Interface mutations in a minibinder designed against HapK

The target is the REDY-like protein HapK from Actinomycetes.

Target sequence: MTVFAINTFRLRRGVDVQEFARFSADLDRPTCLAHDVVERFEVFLETGEPPRVVEVMGVRDWAEWESLRDTHPSFEPVLARFSELVDTESVSTHLTMTLDDVRKG

Starting minibinder sequence: MTRKEELIKRIVNVVARGRVQPPKVNPEQAFEAVRRYADIEDLDEARRKLEEYAKEKGMSEKEAERFVRRSMFVIRVYKVALAR

In silico complex, binder last:
Amino acid sequence: MTVFAINTFRLRRGVDVQEFARFSADLDRPTCLAHDVVERFEVFLETGEPPRVVEVMGVRDWAEWESLRDTHPSFEPVLARFSELVDTESVSTHLTMTLDDVRKG
Amino acid sequence: MTRKEELIKRIVNVVARGRVQPPKVNPEQAFEAVRRYADIEDLDEARRKLEEYAKEKGMSEKEAERFVRRSMFVIRVYKVALAR
């Protein structure tokens, strides 16, 4: 059953949104989506100032994904760059399931 | 806090602490251990030091395995970040 992680965070002071957008499009999303446990990965920017980034990632199994992300060598440059761009203390994650999945049961 | 320590803390926040509570490993211990050993060039030596640290802290075999694995990953991410 797919779990949707709703991640929000602010960029570090002085980081250009376009710089984060390039990281997201060129490195983060392709690296994550290369693994079949990751079913979806969409990234949005809040309107307004200062903006927060909103990520929606659908994974088949959260425990499998979290273990993979935090140990697999392909994510080392992803996490290094993420840590340069993001205020990591601001990261908030909500794990969700769709209401349709709640109905099914 | 030094620039090194700030970088390590940012990485620990993502890797060791995790984004969803409760933390997978104690983030204060991960920060302390990684700060001590992140500059060791030989990753096998760094792993052995982390294993010693885990024993010193009284972690069970299972707790130590999780701690060492995640702390080693923080060290590897840190080294990649420094090379940029």

All structures and outcomes described here are computed predictions rather than measurements, and real binding may differ.

1. Mutating the binder's Arg17 to Ala, in helix 1, gives a design that ranks better than the start and becomes the current lead. Neither side chain has a stable contact with the target. The gains lie elsewhere: binder Val14 and Val15 now rest against target Leu79, and binder Arg69 against target Asp70. Removing a long, charged side chain may let the helix settle more closely onto HapK.

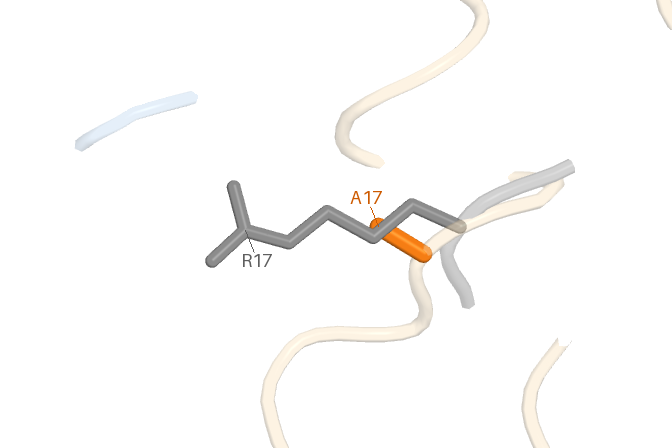
Arg17 to Ala, with the old side chain in gray and the new one in orange; target residues, blue in close-ups, are too distant to appear here. Dashes in these pictures mark polar contacts in a single prediction; the description keeps to bonds found in a majority of the models.

2. Asn13 to Arg in helix 1, combined with Gln21 to Arg in the following loop, ranks worse than the current lead. Position 13 trades its contact with target Thr88 for one with Glu89, while position 21 leaves target Trp62 without finding another partner. Binder Val14 also loses target Leu79, and binder Arg69 loses its salt bridge to target Asp70. Either mutation could be responsible.

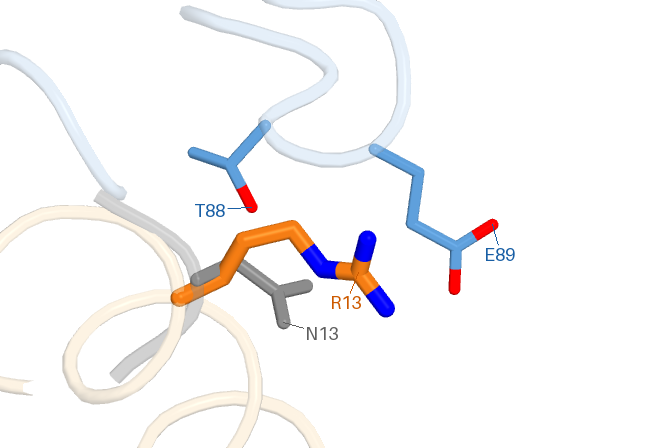
Asn13 to Arg, with target Thr88 and Glu89.

3. On its own, Gln21 to His ranks worse. The glutamine lies against target Trp62, whereas the histidine only grazes Trp62, Glu66 and Leu95, and binder Arg70 stops packing against target Glu66. A rigid ring may be less able than a flexible glutamine to fit alongside the tryptophan.

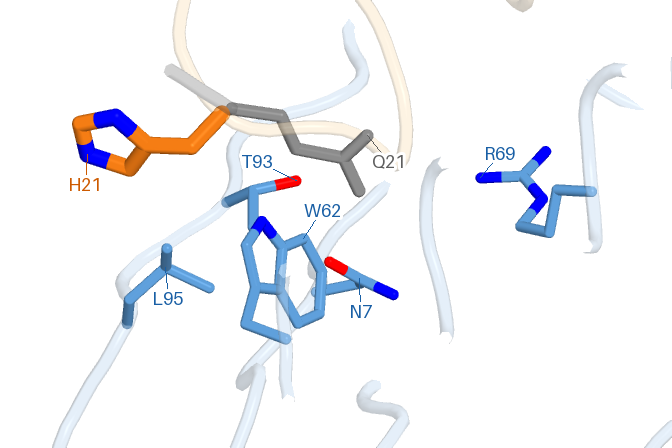
Gln21 to His, with target residues including Trp62, Thr93 and Leu95.

4. With Arg19 to Asp in the loop and Arg70 to Lys in helix 4, the design ranks far better, and both mutations join Ala17 in the current lead. Position 19 gives up its contact with target Val91, which binder Ala17 takes over while also forming a backbone hydrogen bond to target Thr93. Binder Val20 gains target Trp62, although Val15 loses target Leu79. Lys70 keeps the arginine's salt bridges to target Glu66 and Asp70. Asp19 itself lies near the like charge of target Glu66, so a better-seated loop is a likelier explanation than direct attraction, but the shares of the two mutations cannot be separated.

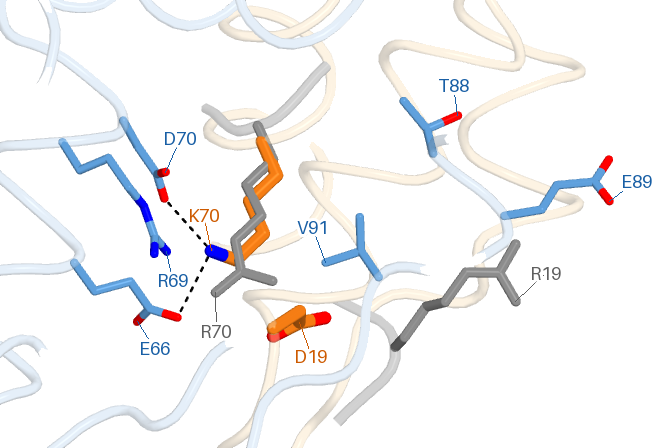
Arg70 to Lys and Arg19 to Asp, with target residues including Glu66, Arg69, Asp70 and Val91.

5. Phe73 to Gly and Val77 to Met, both in helix 4, together rank far worse. In the current lead, Phe73 lies among target Arg69, Asp70, Phe75, Glu76 and Leu79, and Val77 meets target Glu76, Leu79 and Ala80. The variant cannot be placed reliably on HapK. Glycine removes the ring and tends to destabilize helices, while methionine needs more room than valine, so both may contribute.

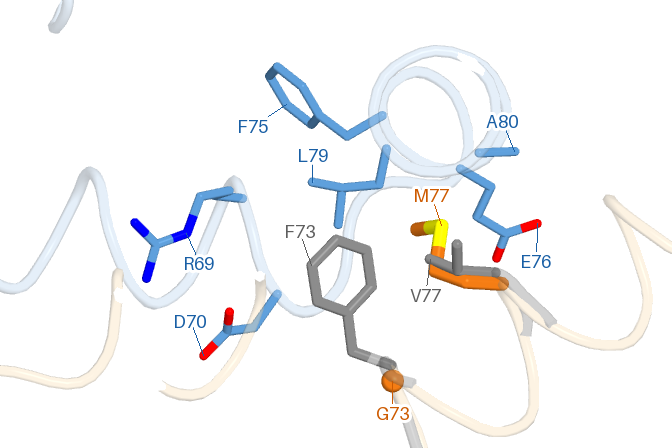
Val77 to Met and Phe73 to Gly, with target residues including Phe75, Glu76, Leu79 and Ala80.

6. Changing Asp19 to His makes the design rank worse. The histidine forms a hydrogen bond to target Arg69 and removes the like-charge pairing with target Glu66. However, binder Ala17 loses target Val91 and Thr93, and binder Val20 loses target Trp62. These are the contacts gained in trial 4, and they appear to be worth more than the new hydrogen bond.

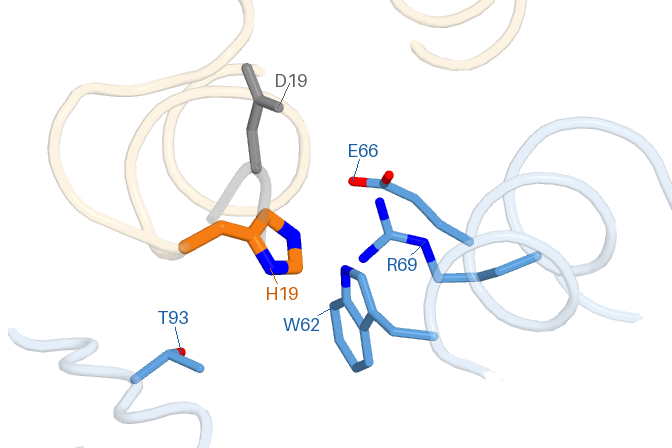
Asp19 to His, with target Trp62, Glu66, Arg69 and Thr93.

7. The pairing of Asp19 to Leu with Phe73 to Ala ranks far worse. No dependable arrangement of the complex emerges, so the new contacts are unknown. Alanine suits a helix but probably cannot fill the space beside target Phe75 and Leu79, and the leucine may separately disturb the binder's loop.

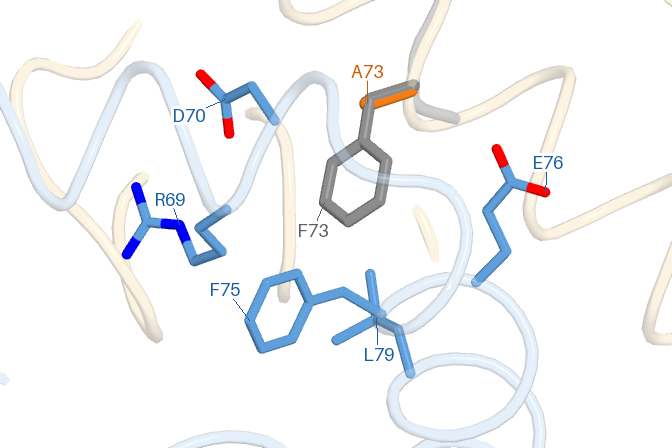
Phe73 to Ala, with the variant laid onto the current lead's pose beside target Arg69, Asp70, Phe75, Glu76 and Leu79.

8. Val20 to Gln, in the loop, leaves the ranking about the same and is not carried forward. Like valine, glutamine lies against target Trp62, Thr93 and Leu95. Backbone hydrogen bonds appear from position 20 to target Glu66 and from binder Gly18 to target Arg69, while binder Gln21 loses target Leu95. The glutamine's methylene groups may supply enough nonpolar surface to stand in for valine.

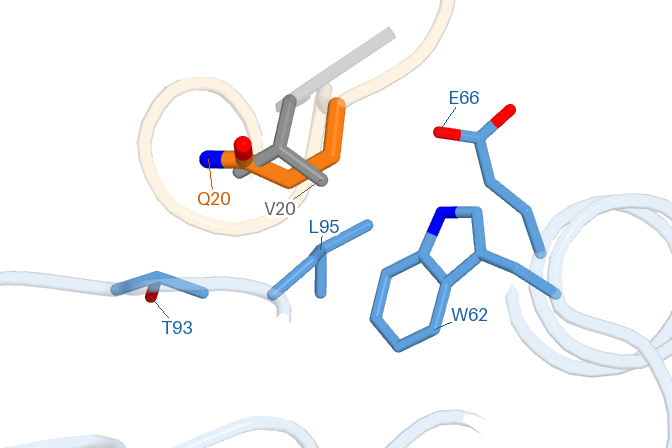
Val20 to Gln, with target Trp62, Glu66, Thr93 and Leu95.

9. When Val14 to Lys in helix 1 accompanies Phe73 to Asn in helix 4, the design ranks far worse. Its position on the target becomes uncertain. In the current lead, Val14 touches target Leu79, Phe82 and Thr88, and Phe73 shares Leu79 with it. Burying a charged or polar group against this largely hydrophobic patch is probably costly, though neither mutation can be singled out.

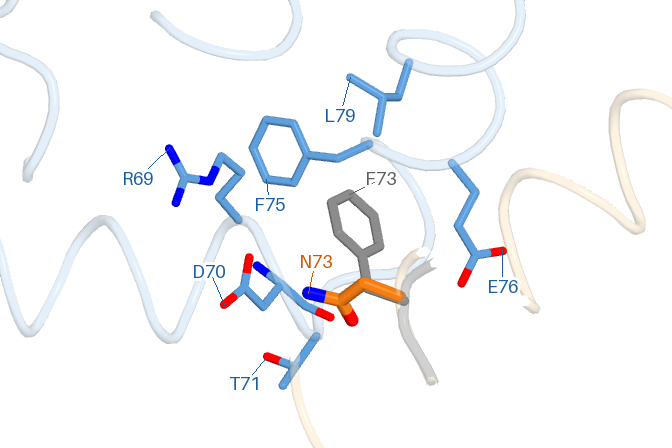
Phe73 to Asn, with the variant laid onto the current lead's pose near target residues including Asp70, Phe75 and Leu79.

10. Val77 to Leu ranks far worse. The leucine still touches target Glu76 and Leu79 but no longer Ala80. Its neighbours are affected too: binder Phe73 loses target Phe75 and binder Val80 loses target Pro77, although Val14 gains target Ser83. Since both side chains are hydrophobic, the likely cause is shape, with the longer leucine preventing helix 4 from lying snugly. The methionine of trial 5 may have the same difficulty.

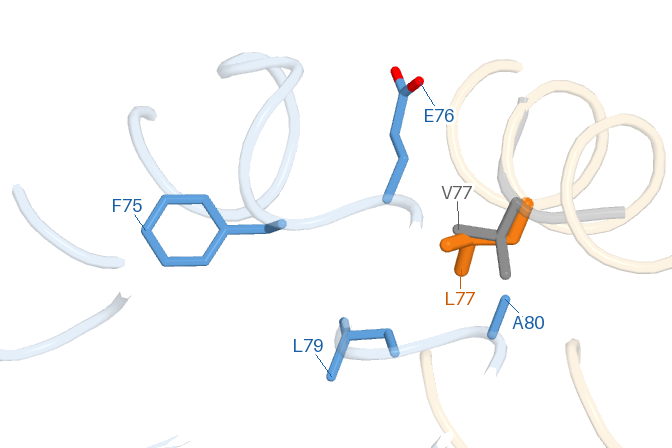
Val77 to Leu, with target Phe75, Glu76, Leu79 and Ala80.

11. A variant carrying Asn13 to Ile in helix 1 and Arg76 to Glu in helix 4 ranks far worse. Isoleucine cannot make the asparagine's hydrogen bond to target Thr88 and has no lasting contact. At binder position 76, the salt bridge to target Glu76 disappears, and the new glutamate only brushes target Phe44. The whole binder shifts, with its Arg10 losing packing against target Arg12 and a backbone hydrogen bond to Thr88. Charge repulsion is a plausible cause, but the loss of Asn13 may matter as well.

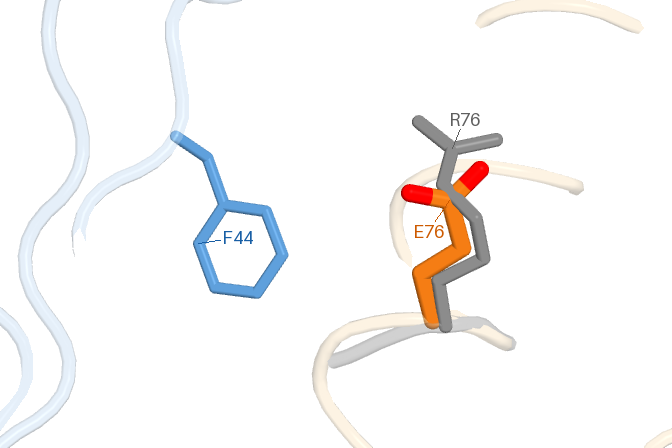
Arg76 to Glu, with the old binder laid onto the new pose and target Phe44 drawn.

12. Phe73 to Leu ranks about level with the current lead, which keeps its phenylalanine. Leucine retains target Asp70 and Leu79 but lacks the ring's contacts with Arg69, Phe75 and Glu76, and binder Val14 exchanges target Leu79 for Ser83. An aromatic ring therefore seems dispensable. A sizeable hydrophobic side chain may be what counts, which would fit the glycine, alanine and asparagine variants, although each of those carries a second mutation.

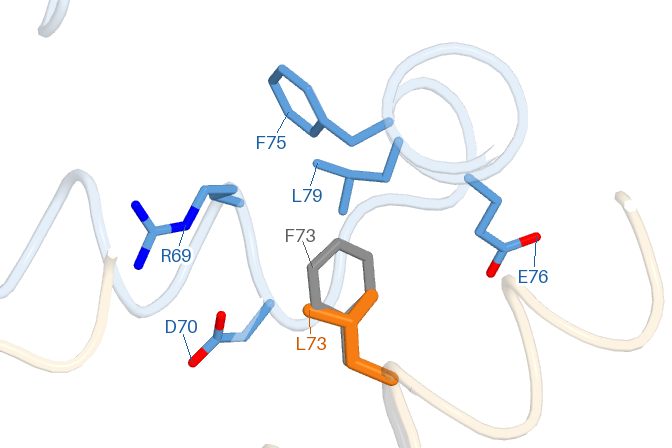
Phe73 to Leu, with target Arg69, Asp70, Phe75, Glu76 and Leu79.

13. At the binder's C-terminus, Arg84 to Asp makes little difference to the ranking and is not retained. The arginine forms a salt bridge with target Glu84 but also sits near the positive charge of target Arg81, whereas the aspartate has no persistent partner. Attraction and repulsion may roughly cancel here, or a new salt bridge from binder Arg69 to target Glu66 may compensate.

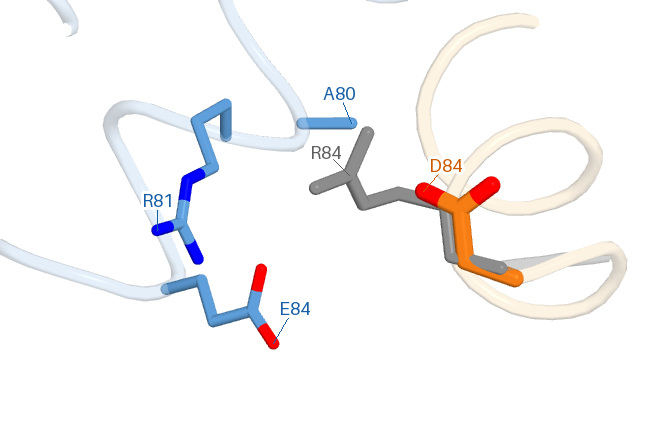
Arg84 to Asp, with target Ala80, Arg81 and Glu84.

14. The Asp19 to Tyr variant ranks worse. Where the aspartate merely sits near target Glu66, the tyrosine lies against target Trp62 and Leu95. Yet binder Val20 loses Trp62, and binder Ala17 loses target Val91 and Thr93, just as with histidine. A bulky residue at position 19 seems to make its own contacts at its neighbours' expense.

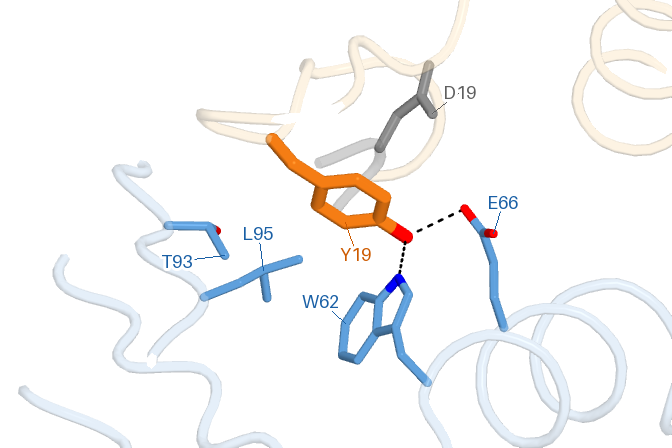
Asp19 to Tyr, with the old binder laid onto the new pose beside target Trp62, Glu66, Thr93 and Leu95.

15. Near the end of helix 4, Val80 to Ala ranks much the same, and the current lead stands. Alanine keeps the contact with target Glu76 but does not reach Pro77, and binder Val77 loses target Glu76. The extra bulk of Val80 appears to add little at this edge of the interface.

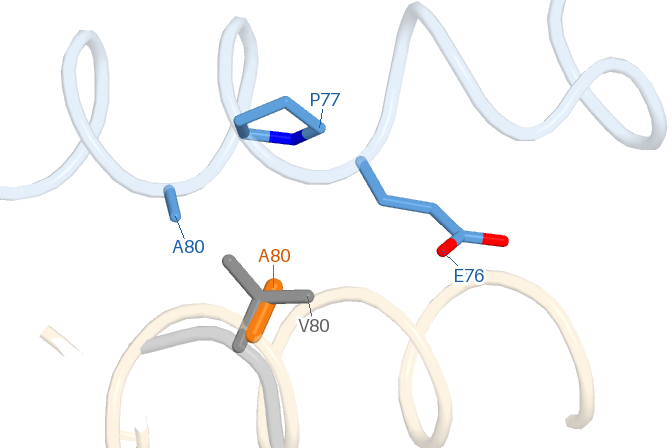
Val80 to Ala, with target Glu76, Pro77 and Ala80.

16. Mutating Lys70 to Tyr yields a design that ranks far worse. The lysine forms salt bridges with target Glu66 and Asp70, and with tyrosine the prediction settles on no trustworthy placement. Both arginine and lysine pair with these acids, which suggests that positive charge is important here, although the ring's bulk could also interfere.

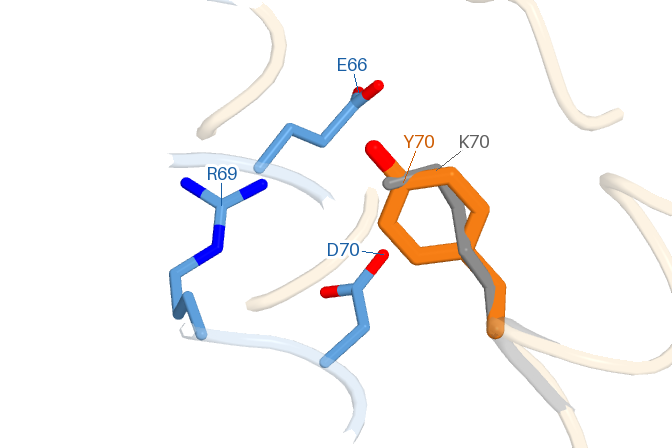
Lys70 to Tyr, with the variant laid onto the current lead's pose beside target Glu66, Arg69 and Asp70.

17. With Gly18 to Gln, at the end of helix 1, the ranking is essentially unchanged, and the glycine stays. Glycine only skims target Trp62, Glu66, Arg69 and Thr93, while glutamine forms a hydrogen bond to that arginine. Farther away, binder Arg84 stops packing against target Glu84. There seems to be room for a side chain, but a hydrogen bond that competes with water may bring little net gain.

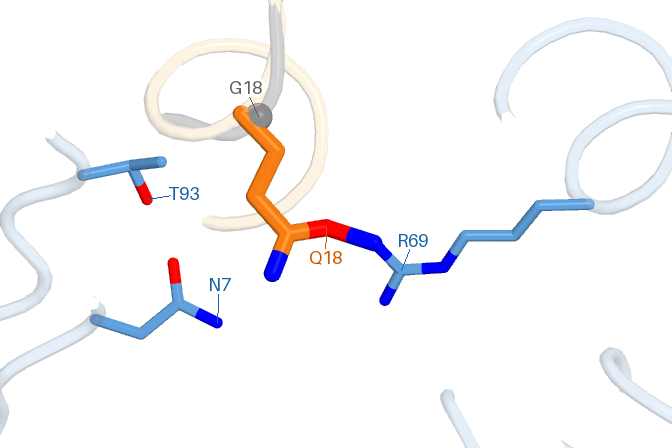
Gly18 to Gln, with target Asn7, Arg69 and Thr93.

18. Ala17 to Gln ranks worse than the current lead. Glutamine preserves the contact with target Val91 but loses the backbone hydrogen bond to target Thr93. Taken with the arginine replaced in trial 1, this suggests that a small side chain lets this part of the binder approach HapK more closely.

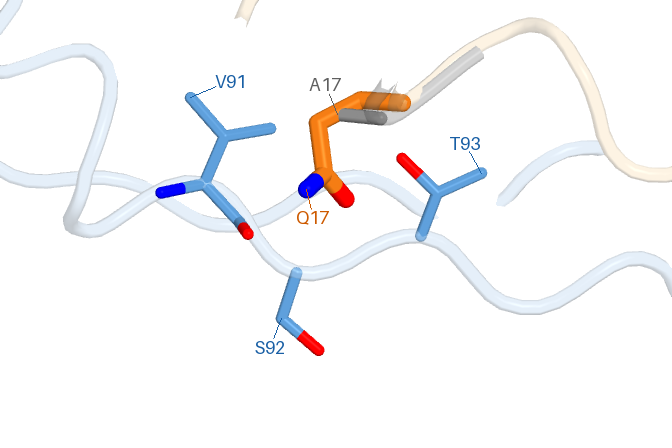
Ala17 to Gln, with target Val91, Ser92 and Thr93.

The best design overall is that of trial 4, which carries Arg17 to Ala, Arg19 to Asp and Arg70 to Lys. It ranks far better than the start, and its interface is predicted with confidence.

Final sequence: MTRKEELIKRIVNVVAAGDVQPPKVNPEQAFEAVRRYADIEDLDEARRKLEEYAKEKGMSEKEAERFVRKSMFVIRVYKVALAR

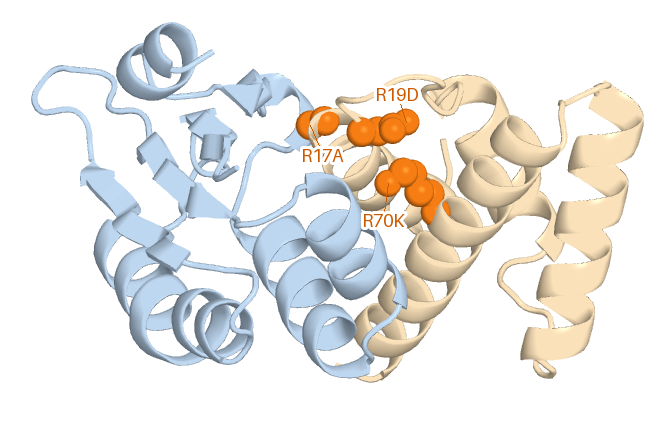
The whole final complex, with the target in pale blue, the binder in pale orange and the side chains that differ from the start as orange spheres.

The predictions favor a binder that covers the hydrophobic patch around target Leu79 with its positions 14, 73 and 77. Position 73 accepts phenylalanine or leucine, while position 77 prefers the compact valine to leucine. Val14 suits the surface by target Phe82, though it is never varied alone. Beside this core, the favored design meets the target's acids with positive charges: binder Lys70 pairs with Glu66 and Asp70, and binder Arg76 with Glu76, the evidence being more direct for Lys70.

Where helix 1 runs into the loop, the predictions favor alanine at position 17 and aspartate at 19, a combination that appears to let the binder's backbone reach target Thr93. Binder Val20 and Gln21 then cover target Trp62 and Leu95, while Arg10 and Asn13 hold target Thr88. Binder positions 18, 20, 80 and 84 tolerate the substitutions tried. The changes to avoid are larger side chains at 17, 19 and 77, histidine at 21 and an uncharged ring at 70, along with, less certainly, small or polar residues at 73 and a negative charge at 76.